# An antibody interface on an actinomycete dihydroorotate dehydrogenase

A phenylalanine near the end of a helix was the most distinctive residue of the site examined here, on a dihydroorotate dehydrogenase from Actinomycetes (possibly a single domain of it). The binder was an antibody Fv. All structures and binding effects described below were computed, and none was measured.

Target sequence: MDGVELEYQRLYLPPGTDRRAAVQILTMHAEFGHWELERLRLFPDGSRRVVLRRRRRPGGLPGYLPT

Starting design: VH: QVQLQQSGAELVKPGASVKLSCKASGYSNNYYVIQWVKQRPGQGLEWIGEIFMFTIITNYNQKFKGKATLTVDTSSSTAYMQLSSLTSEDSAVYYCANYTSFASYWGQGTTLTVSS VL: DVVMTQTPLSLPVSLGDQASISCRSSQSLLDSNGNNKLHWYLQKPGQSPKLLIYKASNRASGVPDRFSGSGSGTDFTLKISRVEAEDLGVYFCSQWQQLPMTFGGGTKLEIK

This is the structural model for those sequences.
């Protein structure tokens, strides 16, 4: 995996963000930002802490992670 | 119905900065993305960047890094684009738009003229 | 960046003619779900672009059935079966499979 540059973004989704809203938010970031879900923790109060990741292509442009 | 209302035309001097606005209305939530696009007369469209209205995450075309800064005021559902160190090459019509997988909604455009 | 090459640059027609516009991308626009992330727009004089075709082949709401899109991967075509006066303007293709989003250079549909 030498030469693959990854970048990460943390998100806080507040209480009141239901499952449907969370899917919509994450889908928009994937579709239009090339972000992929690294980790999601759902807390008892309904909040979520999310970590997103993506590959940074040469020249600083974002891209999807290779799978 | 969804509408994107952009601020009025701007006439500015070289070297100045300007802040253009794009007010969104008709959306049931703020889980969408506002794209910014430049069109110079007789030329095609260039993507400047985007801002996610809920999370405030931005992505920029590398060509416009350092030129454009995207922000949002969530309370007013208004996206902003600040253009800095203006030159005549920045004279253009600027659009804000919201893309989905099935649709796109465009503002009416803001004409920026950079003139001494 | 994905380069979008659009041909022709100018397309003079008579009303009632069929028109055909080509858009080629430097990289595949297919996503992992089999969707082509390519849209077609019409920009009439003094107006912002309006969506005609999404995902290469689907007509947007309110778009007449004389407009059709086809193609996949890197080669795409917009066809207008019978050109009407309100169809005149500049047509763009665009891709959003990769950032930055990029646009074709445009095709001006105009009366002979």
């Amino acid at each position: 995996m030498d030469g693959v540059e990854l970048e990460y973004q943390r998100l806080y989704l507040p209480p009141g963000t239901d499952r449907r809203a969370a899917v919509q938010i994450l889908t928009m970031h994937a579709e239009f930002g090339h972000w992929e879900l690294e980790r999601l923790r759902l807390f008892p109060d309904g909040s979520r802490r999310v970590v997103l990741r993506r590959r940074r292509r040469p020249g600083g442009l974002p891209g999807y992670l290779p799978t | 119905q969804v509408q994107l209302q952009q601020s009025g035309a701007e006439l500015v001097k070289p070297g100045a900065s300007v802040k253009l606005s794009c007010k969104a209305s008709g959306y049931s939530n703020n889980y969408y993305v506002i794209q910014w696009v430049k069109q110079r007369p007789g030329q095609g469209l260039e993507w400047i960047g985007e801002i996610f209205m809920f999370t405030i995450i931005t992505n920029y075309n590398q060509k416009f890094k350092g030129k454009a800064t995207l922000t949002v005021d969530t309370s007013s559902s208004t996206a902003y684009m600040q253009l800095s160190s203006l030159t005549s090459e920045d004279s253009a019509v600027y659009y804000c738009a919201n893309y989905t997988s099935f649709a796109s909604y465009w503002g009416q455009g803001t004409t920026l003229t950079v003139s001494s | 960046d994905v380069v979008m090459t659009q041909t022709p640059l100018s397309l003079p027609v008579s009303l009632g003619d069929q028109a055909s516009i080509s858009c080629r991308s430097s990289q595949s626009l297919l996503d992992s779900n089999g969707n082509n992330k390519l849209h077609w727009y019409l920009q009439k004089p003094g107006q912002s672009p309006k969506l005609l075709i999404y995902k290469a082949s689907n007509r947007a709401s309110g778009v007449p059935d004389r407009f059709s899109g086809s193609g996949s991967g890197t080669d795409f075509t917009l066809k207008i079966s019978r050109v009407e006066a309100e169809d005149l303007g500049v047509y763009f293709c665009s891709q959003w499979q990769q950032l930055p989003m990029t646009f074709g250079g445009g095709t001006k549909l105009e009366i002979k």

Numbering runs sequentially along each chain. Binder residues carry H: (heavy) or L: (light), and target residues have no prefix. Each variant was made from, and compared with, the best design so far, called the working design.

## The CDR-H2 loop and its neighbours

The first variant, H:F52Y/L:L99E, altered a ring lying against Met28, His29 and Phe32 and a leucine touching Gly33. Its predicted binding was severely impaired, and no reliable pose emerged. Both swaps added polarity at nonpolar contacts, where shedding water may have been costly.

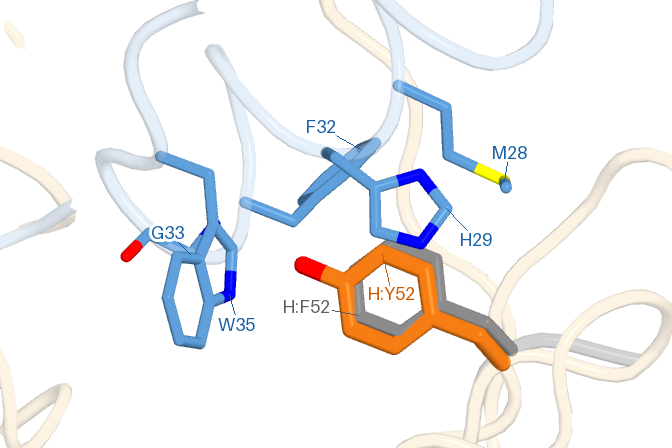
H:F52Y beside target Met28, His29, Phe32, Gly33 and Trp35, with the old side chain gray, the new one orange and target residues blue. Each close-up shows one of several predicted models, with close polar atoms joined by dashes; a bond that most other predictions lack is treated as absent in the text.

H:M53P replaced a methionine with no stable target contact. The swap was predicted to make the antibody bind better, and it entered the working design. The proline made no stable contact either, but H:Val33 reached Met28, while H:Glu50 loosened from Phe32 and L:Lys37 lost its salt bridge to Glu31. Proline restricts the backbone and may have favored a suitable loop shape.

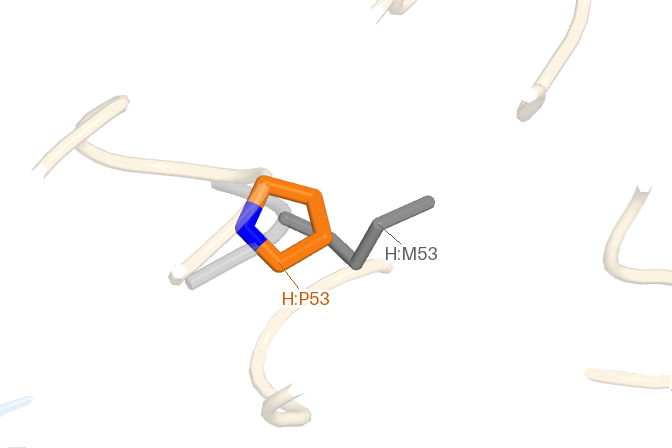
H:M53P, with no target residue close enough to draw.

H:T55S/H:I56R changed a threonine that touched Leu11 and hydrogen-bonded to His29, and an isoleucine with no lasting contact. With these swaps, modelled binding appeared enhanced, and both were kept. H:Ser55 preserved the hydrogen bond, H:Arg56 stayed clear of the target, and H:Phe54 now met Leu11. Removing the threonine methyl may have made room for that ring, although neither swap was tested alone.

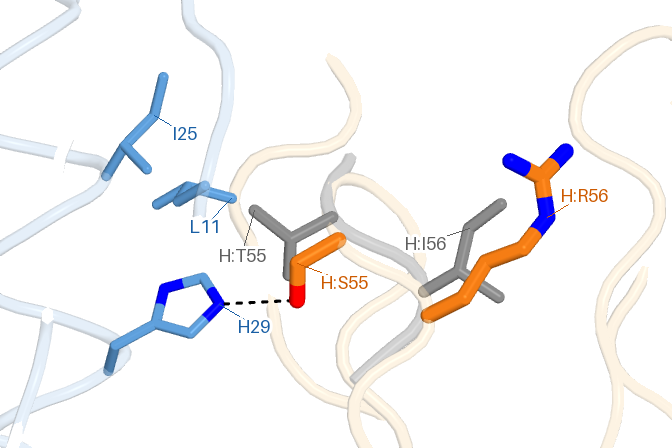
H:T55S/H:I56R with target Leu11, Ile25 and His29.

## Around Glu31 and Phe32

In H:S104A/L:W96Y/L:M101T, only the tryptophan had a steady contact at this stage, resting on Glu31 and Phe32. Predicted binding was improved, and all three swaps were carried forward. L:Tyr96 retained that packing and added a hydrogen bond to Glu31, while the other two residues remained unengaged. A ring bearing a hydroxyl plausibly suited this pairing of aromatic and acidic neighbours, but its contribution was not isolated.

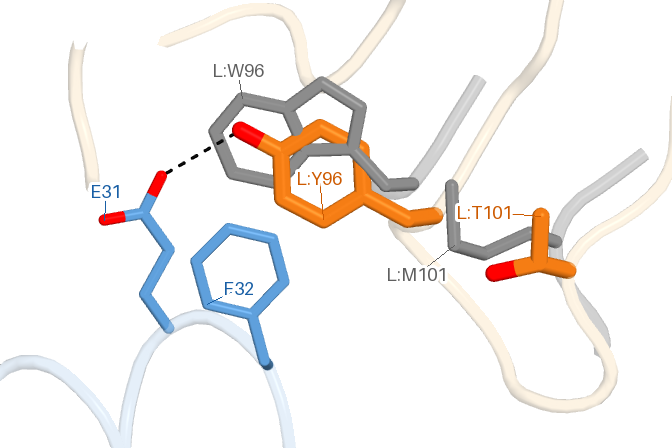
L:W96Y/L:M101T with target Glu31 and Phe32.

H:E50Y/H:F54M exchanged a glutamate that grazed Phe32 and Gly33 and a ring that covered Leu11, Leu13 and Ile25. The pair was computed to make the antibody bind much worse and was discarded. H:Tyr50 lay against Phe32 and hydrogen-bonded to its backbone, but H:Met54 reached only Pro14 and Ile25, and H:Val33 left Met28. The lost hydrophobic packing may have outweighed the new bond.

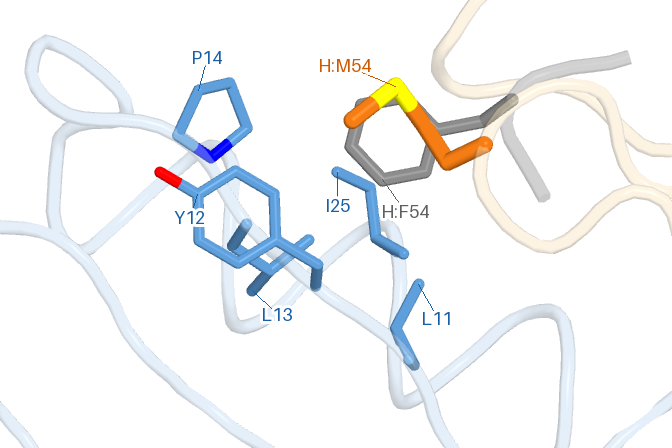
H:F54M with target Leu11, Tyr12, Leu13, Pro14 and Ile25.

H:N29H/H:S55K/L:Y96L replaced an asparagine at the fringe of Gln24, the serine bonded to His29 and the tyrosine bonded to Glu31. Modelled binding appeared greatly diminished, with no dependable pose, so the working design stood. Leucine cannot donate a side-chain hydrogen bond, and lysine was probably too long for the serine's place.

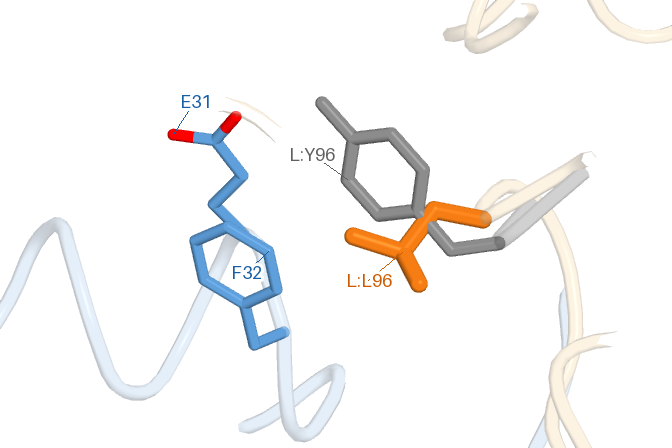
L:Y96L near target Glu31 and Phe32, with the variant overlaid on the earlier design's pose.

## The helix face and adjoining strands

H:Y31F/H:I57L concerned a tyrosine seated on Ala21, Gln24 and Ile25 and an isoleucine against Gln9 and Trp35. Predicted binding was impaired, and the variant was set aside. H:Leu57 kept the same partners, but H:Phe31 disengaged, and H:Tyr32 took up contact with the helix instead. Contacts from H:Phe54 to Leu11, and from H:Ser101 and L:Lys37 to Glu31, also lapsed. The missing hydroxyl may have unseated the ring, although no hydrogen bond had been identified for it.

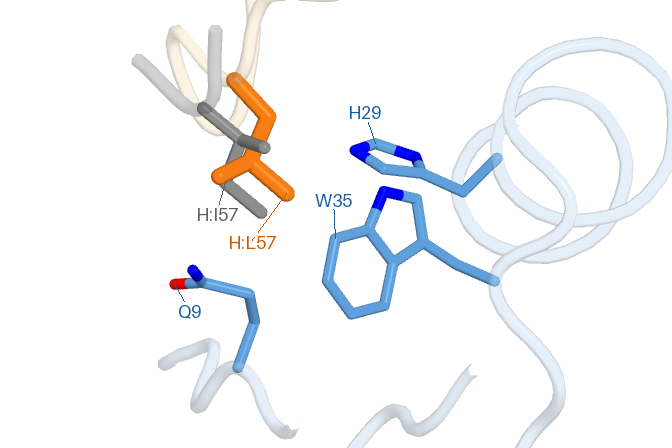
H:I57L with target Gln9, His29 and Trp35.

H:S55T/H:R56G/L:Y96W restored the original residues at the His29 and Glu31 contacts and removed the unengaged arginine. The combination was predicted to bind far worse and was dropped. H:Thr55 still bonded to His29 and regained Leu11, which H:Phe54 lost. L:Trp96 touched only Phe32, L:Lys37 left Glu31, and H:Ile57 left Trp35. This supported the earlier readings of serine and tyrosine, though glycine may also have loosened the loop.

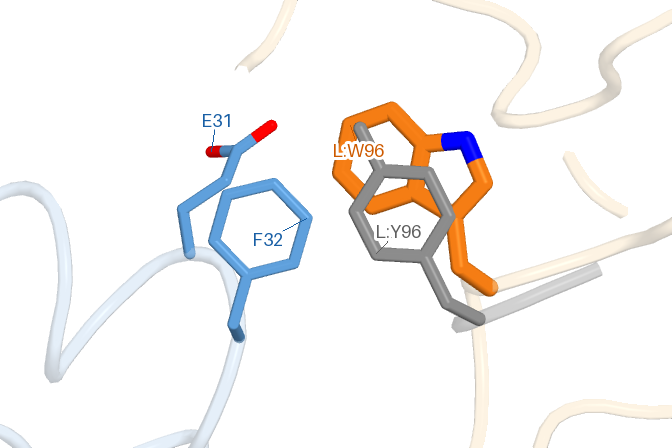
L:Y96W with target Glu31 and Phe32.

H:Y31K/H:E50P/H:F52L removed the tyrosine on the helix, the marginal glutamate and the phenylalanine spanning Met28, His29, Phe32 and Gly33. In their absence, computed binding appeared sharply diminished, and the variant was not kept. No trustworthy pose was available to apportion the effect, but losing both rings probably cost considerable packing, and proline may have distorted the backbone.

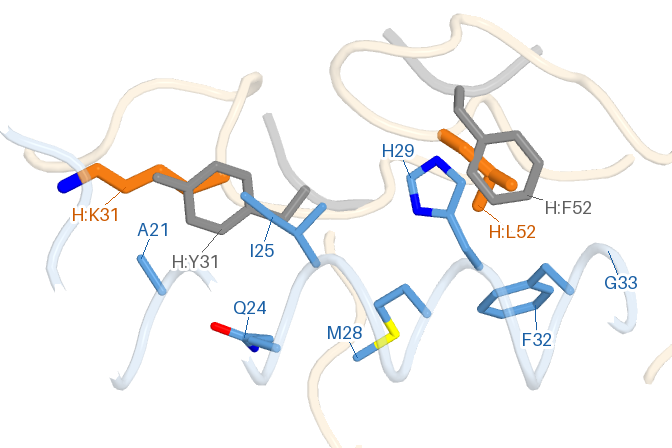
H:F52L/H:Y31K with target Ala21, Gln24, Ile25, Met28, His29, Phe32 and Gly33.

H:E50Q/H:F54V neutralized the glutamate near Phe32 and shrank the ring over Leu11, Leu13 and Ile25. Predicted binding was impaired, leaving the working design unchanged. H:Gln50 bonded to the Phe32 backbone, but H:Val54 touched only Ile25, and H:Asn59 lost its hydrogen bond to Arg54. Valine was probably too short to bridge helix and strand.

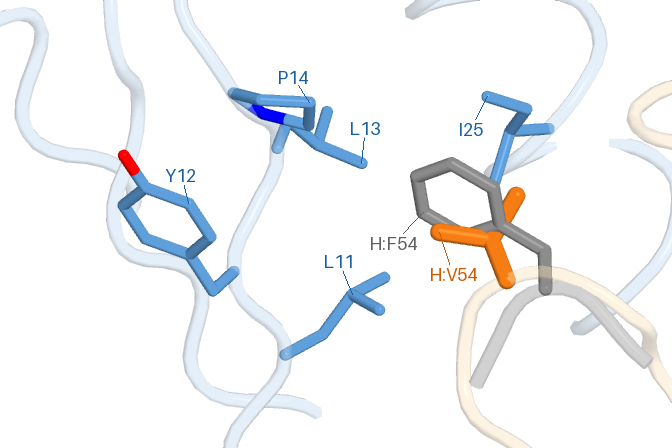
H:F54V with target Leu11, Tyr12, Leu13, Pro14 and Ile25.

H:Y31L/H:T100I/L:Y96Q replaced the tyrosines on the helix face and at Glu31, along with a threonine that brushed Met28 and Phe32. These swaps were expected to make binding much worse and were not adopted. H:Leu31 disengaged, H:Tyr32 again met the helix, and H:Ile100 only skimmed Gln24. L:Gln96 touched Phe32 and made a backbone hydrogen bond with His34, but it lost Glu31, as did H:Ser101 and L:Lys37. Abandoning that acid probably contributed.

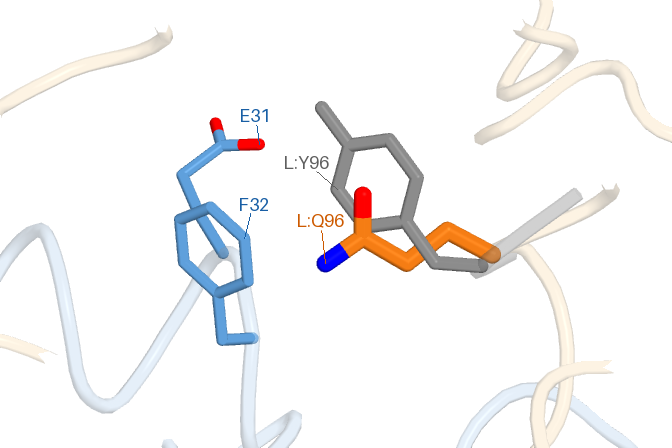
L:Y96Q with target Glu31 and Phe32.

H:F52E/H:F54H changed both CDR-H2 phenylalanines, one lying along Met28, His29, Phe32 and Gly33, the other over Leu11, Leu13 and Ile25. Modelled binding appeared greatly diminished, no credible pose was found, and the variant was discarded. A carboxylate and a polar ring were probably poor partners for these largely hydrophobic surfaces.

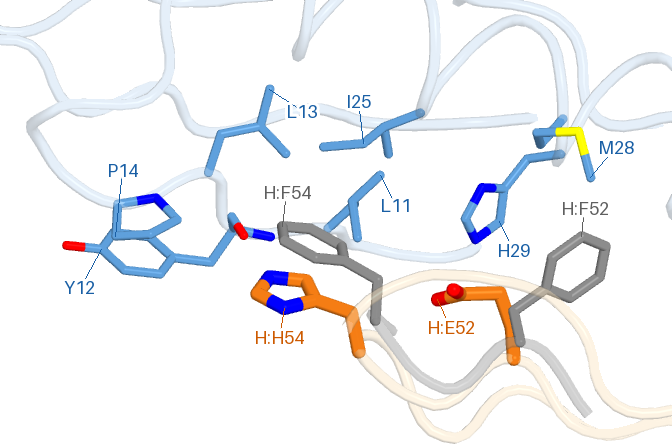
H:F54H/H:F52E near target Leu11, Tyr12, Leu13, Pro14, Ile25, Met28 and His29, with the variant overlaid on the earlier design's pose.

H:F52Y/H:F54L/H:S101L altered the same rings and the serine hydrogen-bonded to Glu31. Predicted binding was severely impaired, and none of the swaps was retained. H:Tyr52 bonded to the Gly33 backbone but packed only against His29, and H:Leu54 kept only Ile25. H:Leu101 traded its hydrogen bond for contact with Thr27, Met28 and Glu31, while L:Asp31 came near the like charge of Glu31. Poorer packing and repulsion may both have counted.

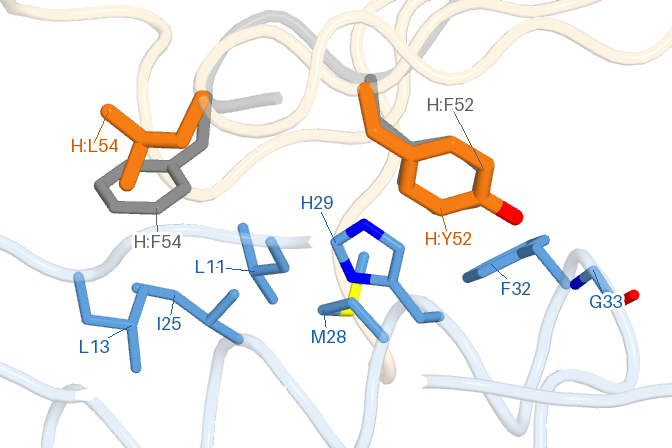
H:F52Y/H:F54L with target Leu11, Leu13, Ile25, Met28, His29, Phe32 and Gly33.

## The heavy-chain flanks of the helix

H:Y99F removed just the hydroxyl from a ring resting on Phe32. The swap was computed to make the antibody bind far worse, so the tyrosine stayed. H:Phe99 still met Phe32, and the only contact lost was between L:Lys37 and Glu31. That scarcely explained so large an effect; the hydroxyl may have supported the antibody's own structure.

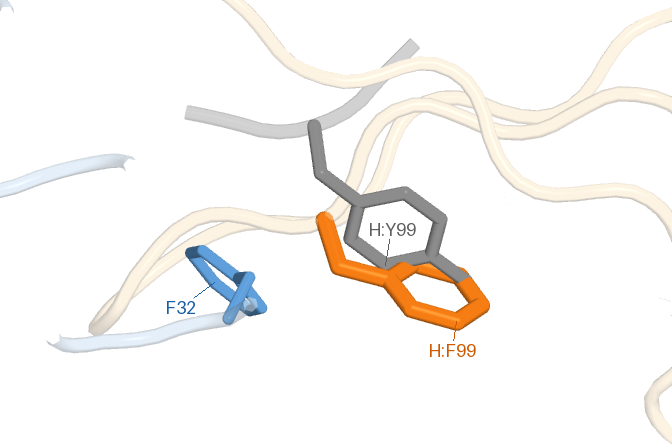
H:Y99F with target Phe32.

H:Y31I/H:E50W replaced the tyrosine on Ala21, Gln24 and Ile25 and the glutamate at the edge of Phe32. With this pair, modelled binding appeared strongly diminished, and it was dropped. H:Trp50 lay against Phe32 and bonded to its backbone, whereas H:Ile31 had no stable partner. Lost helix contact or the added bulk could have been responsible.

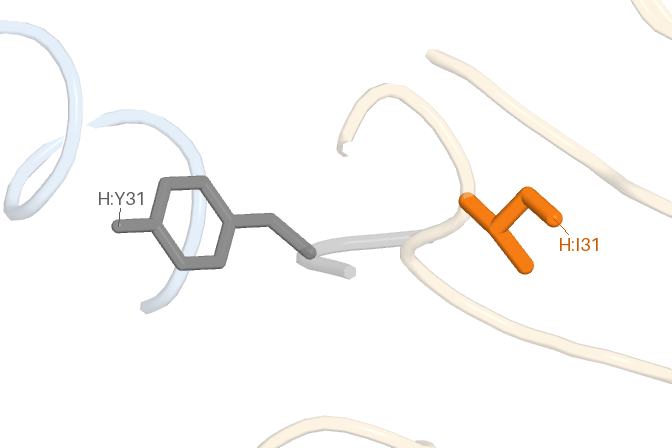
H:Y31I, with the old binder overlaid on the new pose and no target residue close enough to draw.

## The assembled interface

The best design overall carried H:M53P/H:T55S/H:I56R/H:S104A/L:W96Y/L:M101T. It was predicted to bind far better than the starting antibody, with a confidently modelled interface.

Final design: VH: QVQLQQSGAELVKPGASVKLSCKASGYSNNYYVIQWVKQRPGQGLEWIGEIFPFSRITNYNQKFKGKATLTVDTSSSTAYMQLSSLTSEDSAVYYCANYTSFAAYWGQGTTLTVSS VL: DVVMTQTPLSLPVSLGDQASISCRSSQSLLDSNGNNKLHWYLQKPGQSPKLLIYKASNRASGVPDRFSGSGSGTDFTLKISRVEAEDLGVYFCSQYQQLPTTFGGGTKLEIK

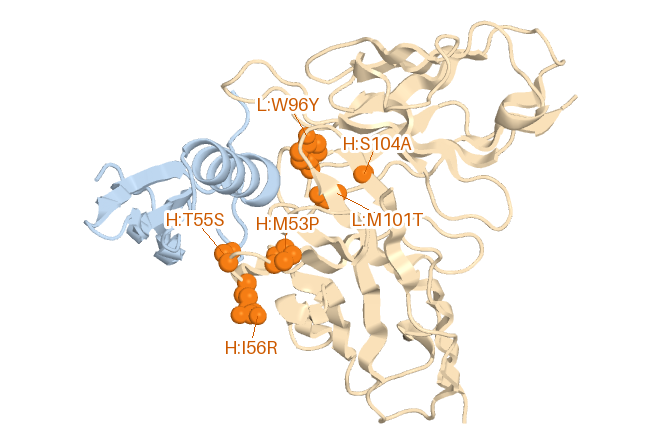
The whole final complex, with the target pale blue, the binder pale orange and side chains that differ from the start as orange spheres.

The predictions favored aromatic cover for the target's hydrophobic surfaces: H:Phe52, H:Tyr99 and L:Tyr96 around Phe32, H:Phe54 across Leu11, Leu13 and Ile25, and H:Tyr31 along the helix. They also favored small or well-placed polar partners, with H:Ser55 at His29, H:Asn59 at Arg54, and L:Tyr96, H:Ser101, L:Lys37 and L:Lys55 around Glu31. Behind these contacts, proline was preferred to methionine at H:53.

The changes to avoid, on these predictions, were smaller or more polar residues at H:52 and H:54, loss of any of the three tyrosines, and acidic groups near Glu31. New hydrogen bonds from H:50 never compensated for the swaps that accompanied them. Most of these preferences were inferred from combined swaps, and only H:Pro53 and H:Tyr99 were tested in isolation.